Side-chain chemistry at a nanobody interface with PrtN

A surface that mixes exposed hydrophobic groups with charges of both signs asks a binder to cover the former without burying the latter unpaired. Such is this mostly helical site on the pyocin activator protein PrtN from Rhodobacterales, where methionines and aromatic rings lie alongside acidic and basic side chains.

The target sequence is: MNTAIMMMAMYNAQAIIDSEKVAQDWFELSVGKFHEKIRAGQIKLPLVLIEEESQKCAKGIHLIDFADYIDARHAAEKELKLMGH

The starting nanobody is: EVQLVESGGGVVQPGRSLRLSCAASGFFISLFTMHWVRQAPGKGLEWIGNIDYDGNTNYNPSLKSLVTISRDDSTNTLYLQMNSLRAEDTAIYYCARGRLGVSSSPDLEDLGSWGKGTLVTVSS

Here is the predicted structure of the unmutated complex.
Amino acid sequence: MNTAIMMMAMYNAQAIIDSEKVAQDWFELSVGKFHEKIRAGQIKLPLVLIEEESQKCAKGIHLIDFADYIDARHAAEKELKLMGH
Amino acid sequence: EVQLVESGGGVVQPGRSLRLSCAASGFFISLFTMHWVRQAPGKGLEWIGNIDYDGNTNYNPSLKSLVTISRDDSTNTLYLQMNSLRAEDTAIYYCARGRLGVSSSPDLEDLGSWGKGTLVTVSS
Repeated sequence: MNTAIMMMAMYNAQAIIDSEKVAQDWFELSVGKFHEKIRAGQIKLPLVLIEEESQKCAKGIHLIDFADYIDARHAAEKELKLMGH
Repeated sequence: EVQLVESGGGVVQPGRSLRLSCAASGFFISLFTMHWVRQAPGKGLEWIGNIDYDGNTNYNPSLKSLVTISRDDSTNTLYLQMNSLRAEDTAIYYCARGRLGVSSSPDLEDLGSWGKGTLVTVSS
């Protein structure tokens, strides 16, 4: 099953997802801690600005970037299992 | 909203089999490692096993011959099949979602969202 298609179903086909929702739904972190880990390079996801007129600090994540992140994590875990032999 | 709801618990006779279900909503279980954990009366939490996003399973060695974990991606449901039940299998059984960014470890502190549990009582 395609990760991006599943995420589109979760997020009503939004191209940019609120970073707070991503932090809560997937990482179970506060948005502040999530942004801290991204800035530190621990979570490799680009943050972008959402809704300039409505919020000064609102951040988002492109759905495509997040789908790629999940796929990369799954691939890395699979590769480690193969190497452990 | 991430939700996990276990079901299928109850009173069963020793030697019988039982299948527990965990209905997930707010996320797709195929994208996470999913775990089963139990807690017997007066005891700590005991990890039973997991199933990763590729469908590979890992089990607590002491329980490996007694349990089978599976899932149905089309219904977003995780299962625990338990066979040859004994009185010591009496416990509250929980399903839990693994966290992103943490390896598939039996370390219970690394688990994220948990269900409320379902009670299984093995009694004659």

Nothing here is measured in a laboratory: both the structures and the verdict on each mutant are computed. Numbering runs sequentially along each chain and follows no antibody scheme.

In the starting design, the first binding loop, CDR1, sets Phe28 against target Met6 and Met10, Leu31 against target Met6, Trp26 and His74, and Phe32 against target Trp26. In CDR2, Asp52 and Asp54 pair with target Lys81 and Lys78 respectively, while Tyr53 hydrogen-bonds to target His74 and Glu77. In CDR3, Arg97 and Ser113 hold target Glu28, and Leu100 rests on target Trp26, Phe27 and Ile70. Each mutant is made from, and compared with, the best design so far, called the incumbent.

(1) With Phe27Trp, Asp54Leu and Arg97His, computed binding goes down. The binder's Phe27 only grazes target Met10, whereas Asp54 and Arg97 form salt bridges with target Lys78 and Glu28. The mutant has no reliable pose, but leucine and a mostly neutral histidine would presumably forfeit both ion pairs.

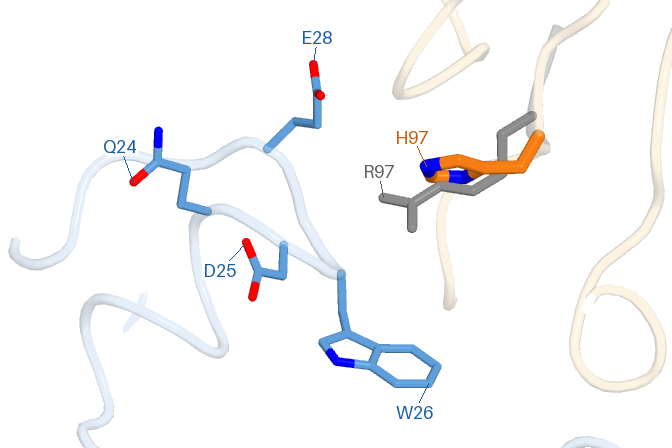
Arg97His beside target Asp25, Trp26 and Glu28, with the old side chain in gray, the new in orange and target residues in blue. The close-ups each come from a single predicted structure, whose polar contacts are dashed; the text follows the consensus of the predictions, so the two can differ.

(2) The mutant carrying Phe28Trp, Leu31His, Tyr53Trp and Gly101Glu is less likely to bind, by the model. It enlarges two rings already in contact and puts a polar group where Leu31 meets target Met6 and Trp26. Crowding or lost hydrophobic packing could be responsible, though the complex is too uncertain to tell.

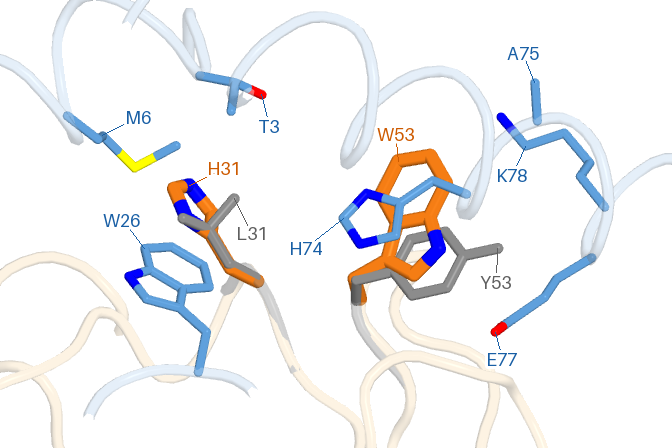
Leu31His and Tyr53Trp laid onto the incumbent's pose, with target Met6, Trp26, His74 and Glu77.

(3) Phe32Tyr and Leu100Met together lower computed binding. Both original side chains lie against target Trp26. An added hydroxyl may be costly to bury there, and methionine gives up more freedom than leucine on packing, but no dependable pose supports either explanation.

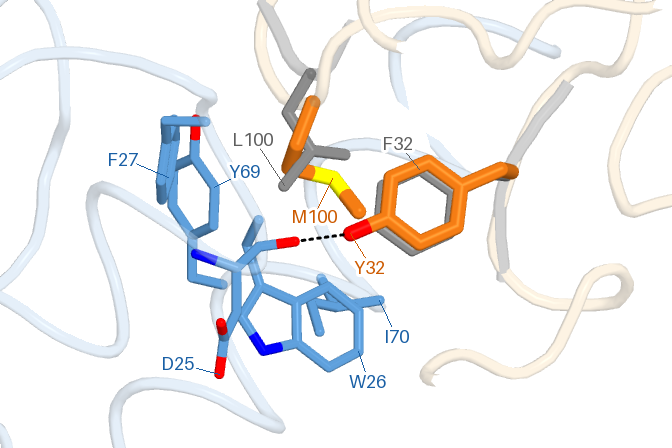
Leu100Met and Phe32Tyr near target Trp26, Phe27 and Ile70.

(4) Leu100Phe alone leaves computed binding about level. The ring keeps leucine's contacts with target Trp26, Phe27 and Ile70 and extends to target Tyr69 and Arg73. Meanwhile the binder's Tyr53 loses its hydrogen bond to target Glu77, which may offset the wider packing. The starting design remains the incumbent.

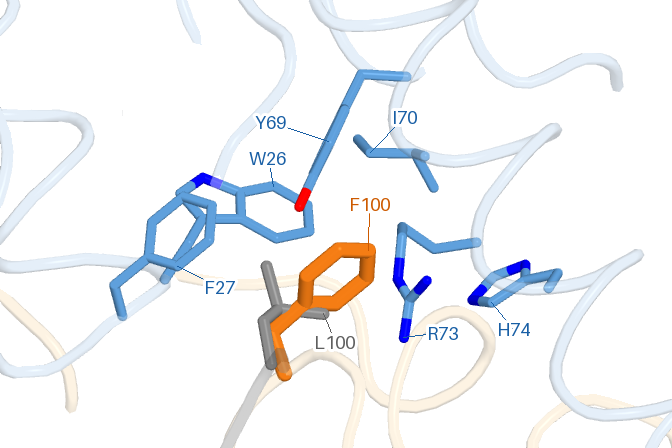
Leu100Phe among target Trp26, Phe27, Tyr69, Ile70 and Arg73.

(5) Phe28Leu, Leu31Tyr and Tyr53Arg make the nanobody less likely to bind, by the model. They remove the ring lying on target Met6 and Met10 and the one on target His74 and Glu77, and arginine may be unwelcome near the target's lysines. The mutant cannot be placed with confidence, and the three effects cannot be separated.

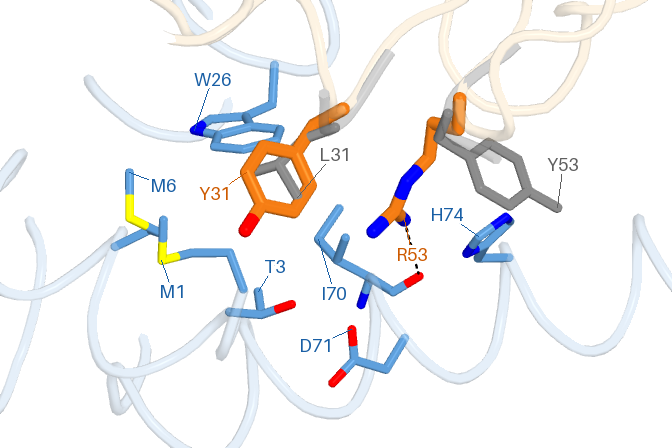
Leu31Tyr and Tyr53Arg with target Thr3, Met6, Trp26 and His74.

(6) For Tyr53Ser, Leu100Tyr and Ser113His, computed binding falls. Serine is probably too small to replace Tyr53 against target His74, and histidine may not reproduce the hydrogen bonding of Ser113 to target Glu28. These readings rest on the old contacts, since the new ones are undetermined.

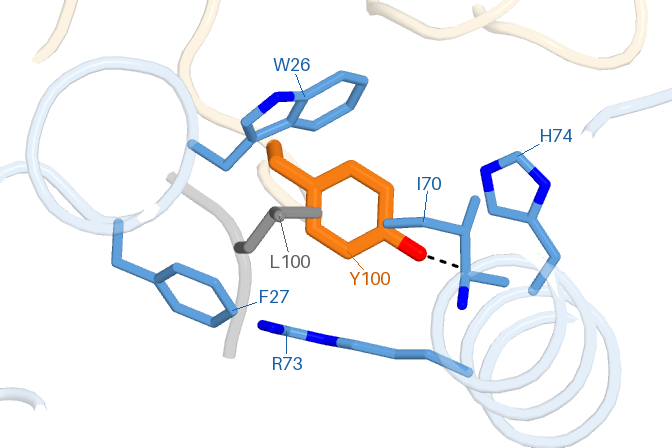
Leu100Tyr beside target Trp26, Phe27, Ile70 and Arg73.

(7) Asn56Asp makes no appreciable difference to computed binding. The asparagine has no lasting partner, whereas the aspartate forms a salt bridge with target Lys81, as the binder's Asp54 now also does. The hydrogen bond from Tyr53 to target Glu77 disappears, perhaps cancelling the gain, and the incumbent stands.

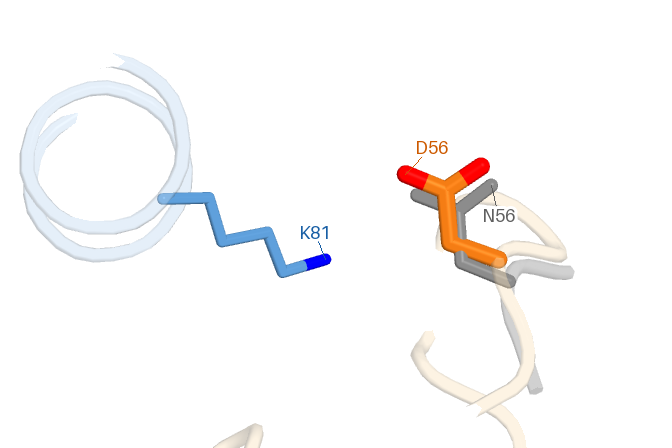
Asn56Asp and target Lys81.

(8) With Gly26Ile, Leu31Tyr, Leu100Phe and Val102Glu, computed binding goes up. Tyr31 retains target Trp26 and His74, reaches target Met7 and Ile70, and hydrogen-bonds to target Thr3. Phe100 spreads across target Trp26, Phe27, Tyr69, Ile70, Arg73 and His74, and its backbone bonds to that of the tryptophan. Ile26 merely brushes the target, Glu102 finds no steady partner, and Tyr53 loses its bond to target Glu77. Fuller coverage by the two rings is a plausible cause, although no mutation is isolated here and Leu100Phe alone is neutral in mutant 4. All four pass into the new incumbent.

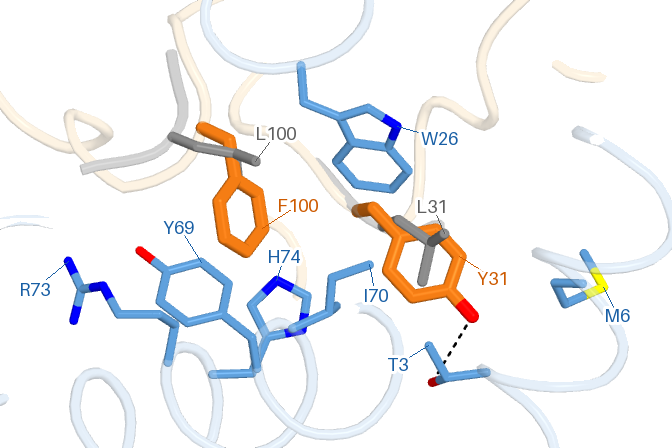
Leu31Tyr and Leu100Phe with target Thr3, Trp26, Tyr69, Ile70 and His74.

(9) Tyr31Ser, Tyr53Asp, Arg97His and Phe100Leu send computed binding sharply down. Three rings that meet target His74 give way to smaller groups, and the arginine paired with target Glu28 is removed. No credible pose emerges, as might be expected when all three loops lose contact residues.

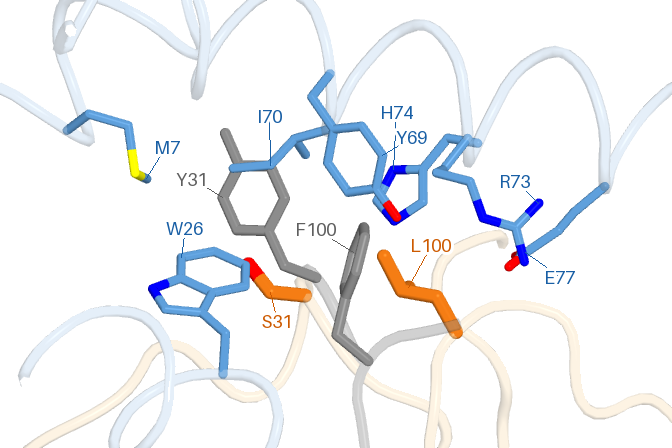
Phe100Leu and Tyr31Ser laid onto the incumbent's pose, with target Met7, Trp26, Ile70 and His74.

(10) A mutant combining Ile26Gly, Gly55Glu, Phe100Leu and Gly112Phe is far less likely to bind, by the model. Of the residues replaced, only Phe100 has extensive contacts, so its loss is a natural suspect. A bulky ring near target Glu28, or the removal of two flexible glycines, could also matter, and the bound arrangement is unresolved.

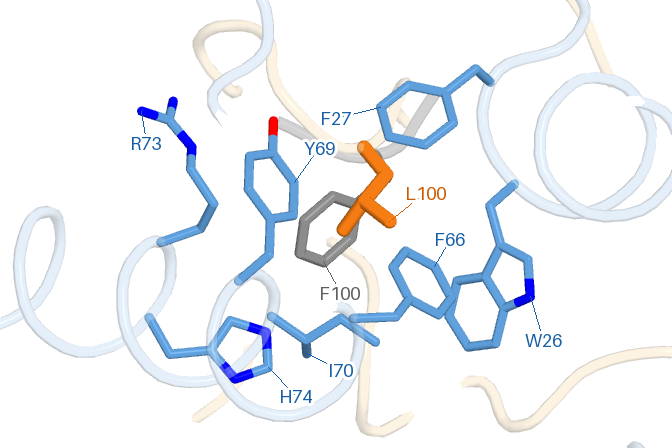
Phe100Leu among target Trp26, Phe27, Phe66, Tyr69 and Ile70.

(11) Asn56Asp, made in the current incumbent, raises computed binding and is carried forward. As in mutant 7, an unengaged asparagine becomes an aspartate paired with target Lys81. Here nothing is lost elsewhere, because the bond from Tyr53 to target Glu77 is already absent, which may explain why the same salt bridge now helps.

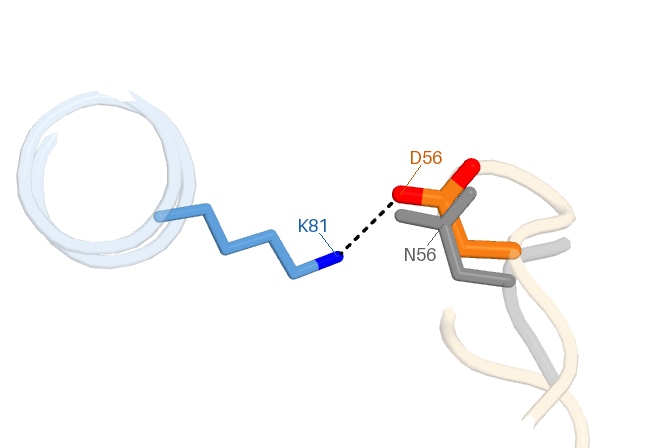
Asn56Asp next to target Lys81.

(12) After Tyr31Asp, Arg99Trp, Gly112Ala and Ser113Asn, computed binding drops steeply. Aspartate offers a small, charged group to the largely nonpolar patch that Tyr31 covers, including target Met6, Met7, Trp26 and Ile70. The other mutations all alter residues around target Glu28. Either disturbance might suffice, and there is no trustworthy pose to decide between them.

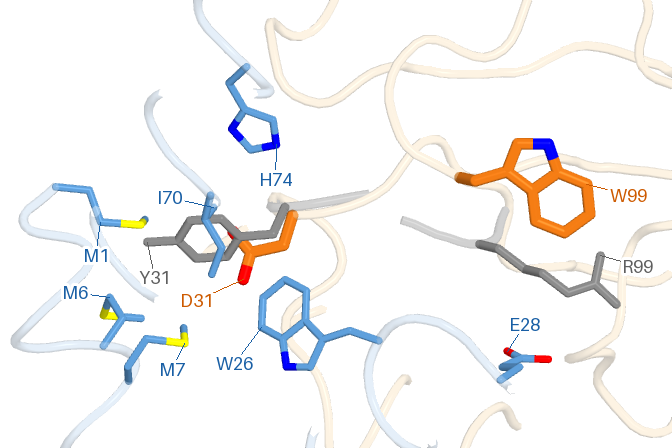
Tyr31Asp and Arg99Trp laid onto the incumbent's pose, with target Met6, Met7, Trp26 and Glu28.

(13) Gly98Ala with Asp110Asn gives a nanobody more likely to bind, by the model, and it becomes the incumbent. Neither position touches the target steadily before or after, so contacts do not explain the gain. Alanine might stiffen CDR3, or the loss of a charge might alter its conformation.

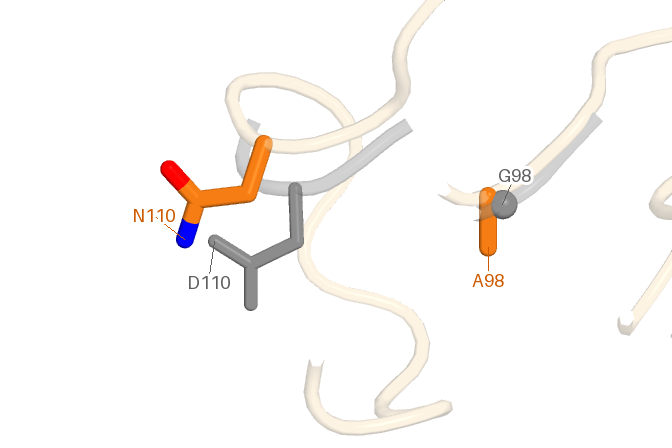
Gly98Ala and Asp110Asn, with no target residue near enough to draw.

(14) Ser105Gly and Pro106Ser leave computed binding essentially unchanged and are not retained. Old and new residues alike lack a stable contact with the target, which suggests that this stretch of CDR3 tolerates some added flexibility.

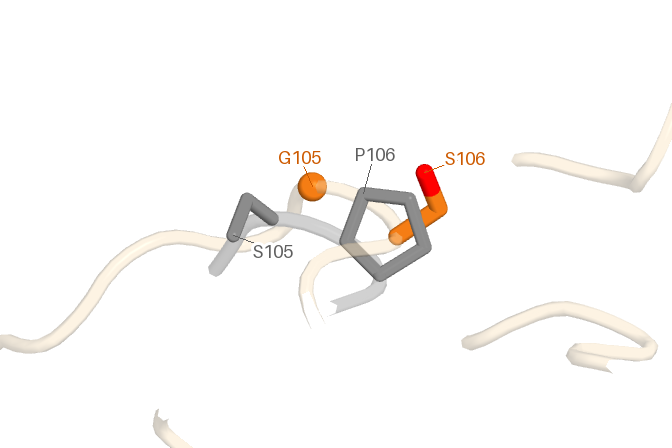
Ser105Gly and Pro106Ser, with no target residue within drawing range.

(15) With Tyr31Leu, Asp52Tyr and Tyr53Trp, computed binding declines. Leu31 keeps target Met6 and Trp26 but gives up target Thr3, Met7 and Ile70, while Tyr52 only leans on target Lys81, where aspartate forms a salt bridge. Trp53 and Ser103 gain hydrogen bonds to target Glu77, and Phe28 reaches target Met10, apparently without making up the difference.

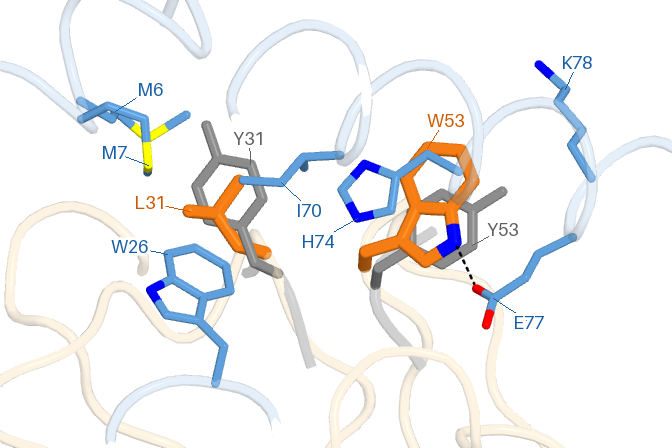
Tyr31Leu and Tyr53Trp with target Met6, Met7, Trp26, His74 and Glu77.

(16) Thr33Ser, Ser105Gly and Glu109Asp lift computed binding, and all three enter the incumbent. None of these residues, old or new, holds a persistent contact, so the interface offers no direct explanation. Each side chain becomes smaller, which could subtly change how the loops settle.

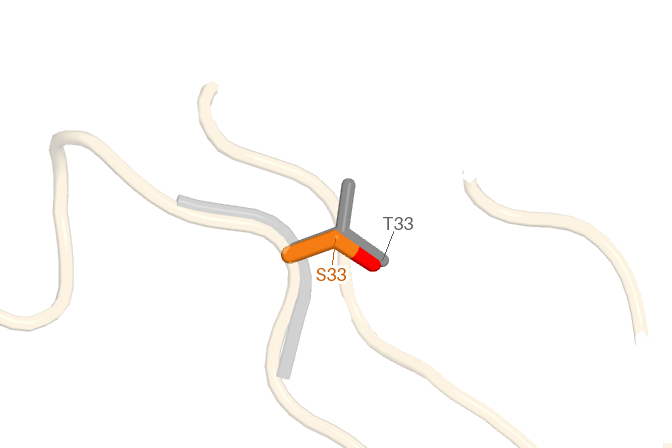
Thr33Ser, with no target residue close enough to show.

(17) Tyr31Leu, Tyr53Phe and Phe100Leu yield a mutant much less likely to bind, by the model. Leu31 again falls short of target Thr3, Met7 and Ile70. Leu100 picks up target Phe66 but loses target Tyr69, Arg73 and His74, along with the backbone bond to target Trp26. Phe53 lies against target His74, Glu77 and Lys78 without tyrosine's hydrogen bonds to the target backbone. Losses of both packing and polar contacts probably contribute.

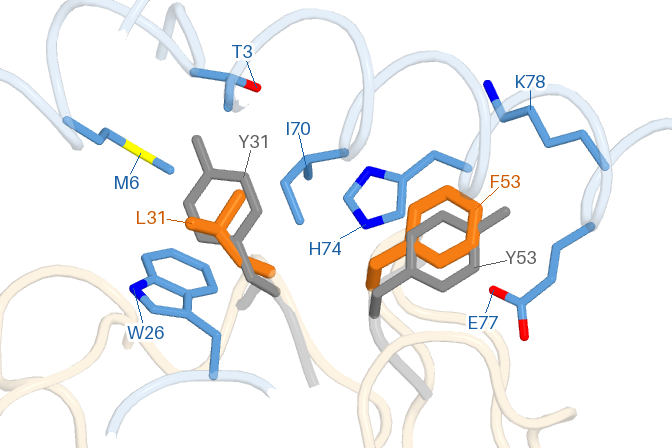
Tyr31Leu and Tyr53Phe near target Thr3, Trp26, His74 and Lys78.

(18) Phe100Leu by itself brings computed binding far down. Leucine retains target Trp26, Phe27 and Ile70, but not target Tyr69, Arg73 and His74 or the backbone bond to the tryptophan. Its neighbours also let go, Arg99 of target Phe27 and Gly101 of target Arg73. Because the two residues are about equivalent in mutant 4, the value of the ring seems to depend on the mutations acquired since.

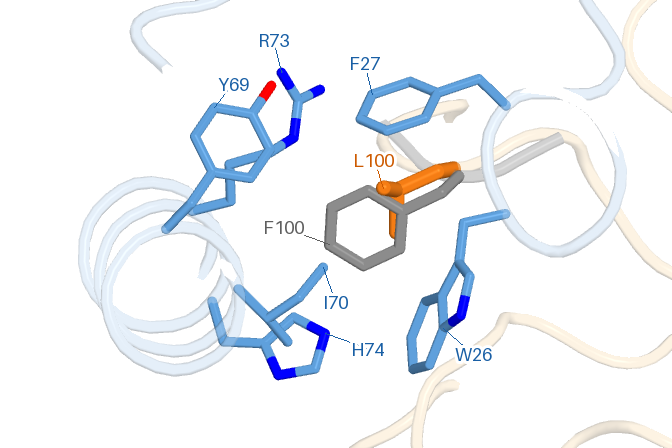
Phe100Leu with target Trp26, Phe27, Tyr69, Arg73 and His74.

(19) Ile26Gly, Tyr31Leu and Phe100Leu, which restore three starting residues, greatly reduce computed binding. Binder position 26 only skims target Met10 in either form. Both leucines cover less surface than the rings they replace, and Arg99 withdraws from target Phe27 and Glu28. Phe100Leu alone causes a large fall, so the share of the other two is unknown.

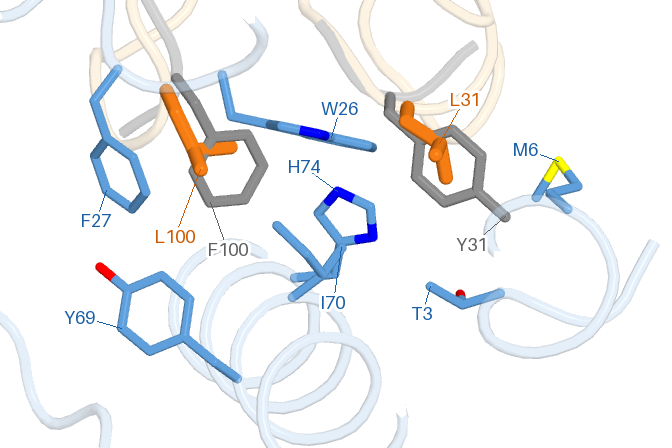
Tyr31Leu and Phe100Leu with target Thr3, Met6, Trp26, Tyr69 and Ile70.

The best design overall is mutant 16, which carries Gly26Ile, Leu31Tyr, Thr33Ser, Asn56Asp, Gly98Ala, Leu100Phe, Val102Glu, Ser105Gly, Glu109Asp and Asp110Asn. By the model it is far more likely to bind than the starting nanobody, although confidence in its predicted interface is only moderate.

Its sequence is: EVQLVESGGGVVQPGRSLRLSCAASIFFISYFSMHWVRQAPGKGLEWIGNIDYDGDTNYNPSLKSLVTISRDDSTNTLYLQMNSLRAEDTAIYYCARARFGESSGPDLDNLGSWGKGTLVTVSS

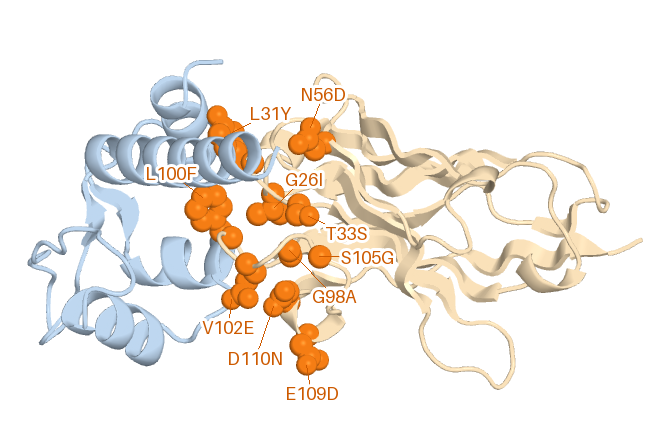
The final complex, with the target in pale blue, the binder in pale orange and side chains that differ from the start as orange spheres.

Against this target, the predictions favor aromatic side chains at binder positions 31 and 100, which together cover target Trp26, Ile70 and His74. Phenylalanine at 100 has the most direct support, though only in the improved background. Tyrosine at 31 adds a hydrogen bond to target Thr3, but is never tested alone. Phe28 and Phe32 complete the hydrophobic contact on target Met6 and Trp26.

Around this core, the favored design matches the target's polar groups. Aspartates at 52, 54 and 56 face target Lys78 and Lys81, with the benefit isolated only for Asp56, and only once the two rings and their accompanying mutations are present. Tyr53 bonds to the target backbone, while Arg97 and Ser113 hold target Glu28. Modest loop changes away from the contacts can also help, for reasons that remain unclear.

The predictions disfavor returning position 100 to leucine in the improved design. They also disfavor combinations that shrink or charge position 31, replace Tyr53, or remove the charges at 52, 54 or 97, although the cost of each such mutation on its own is undetermined.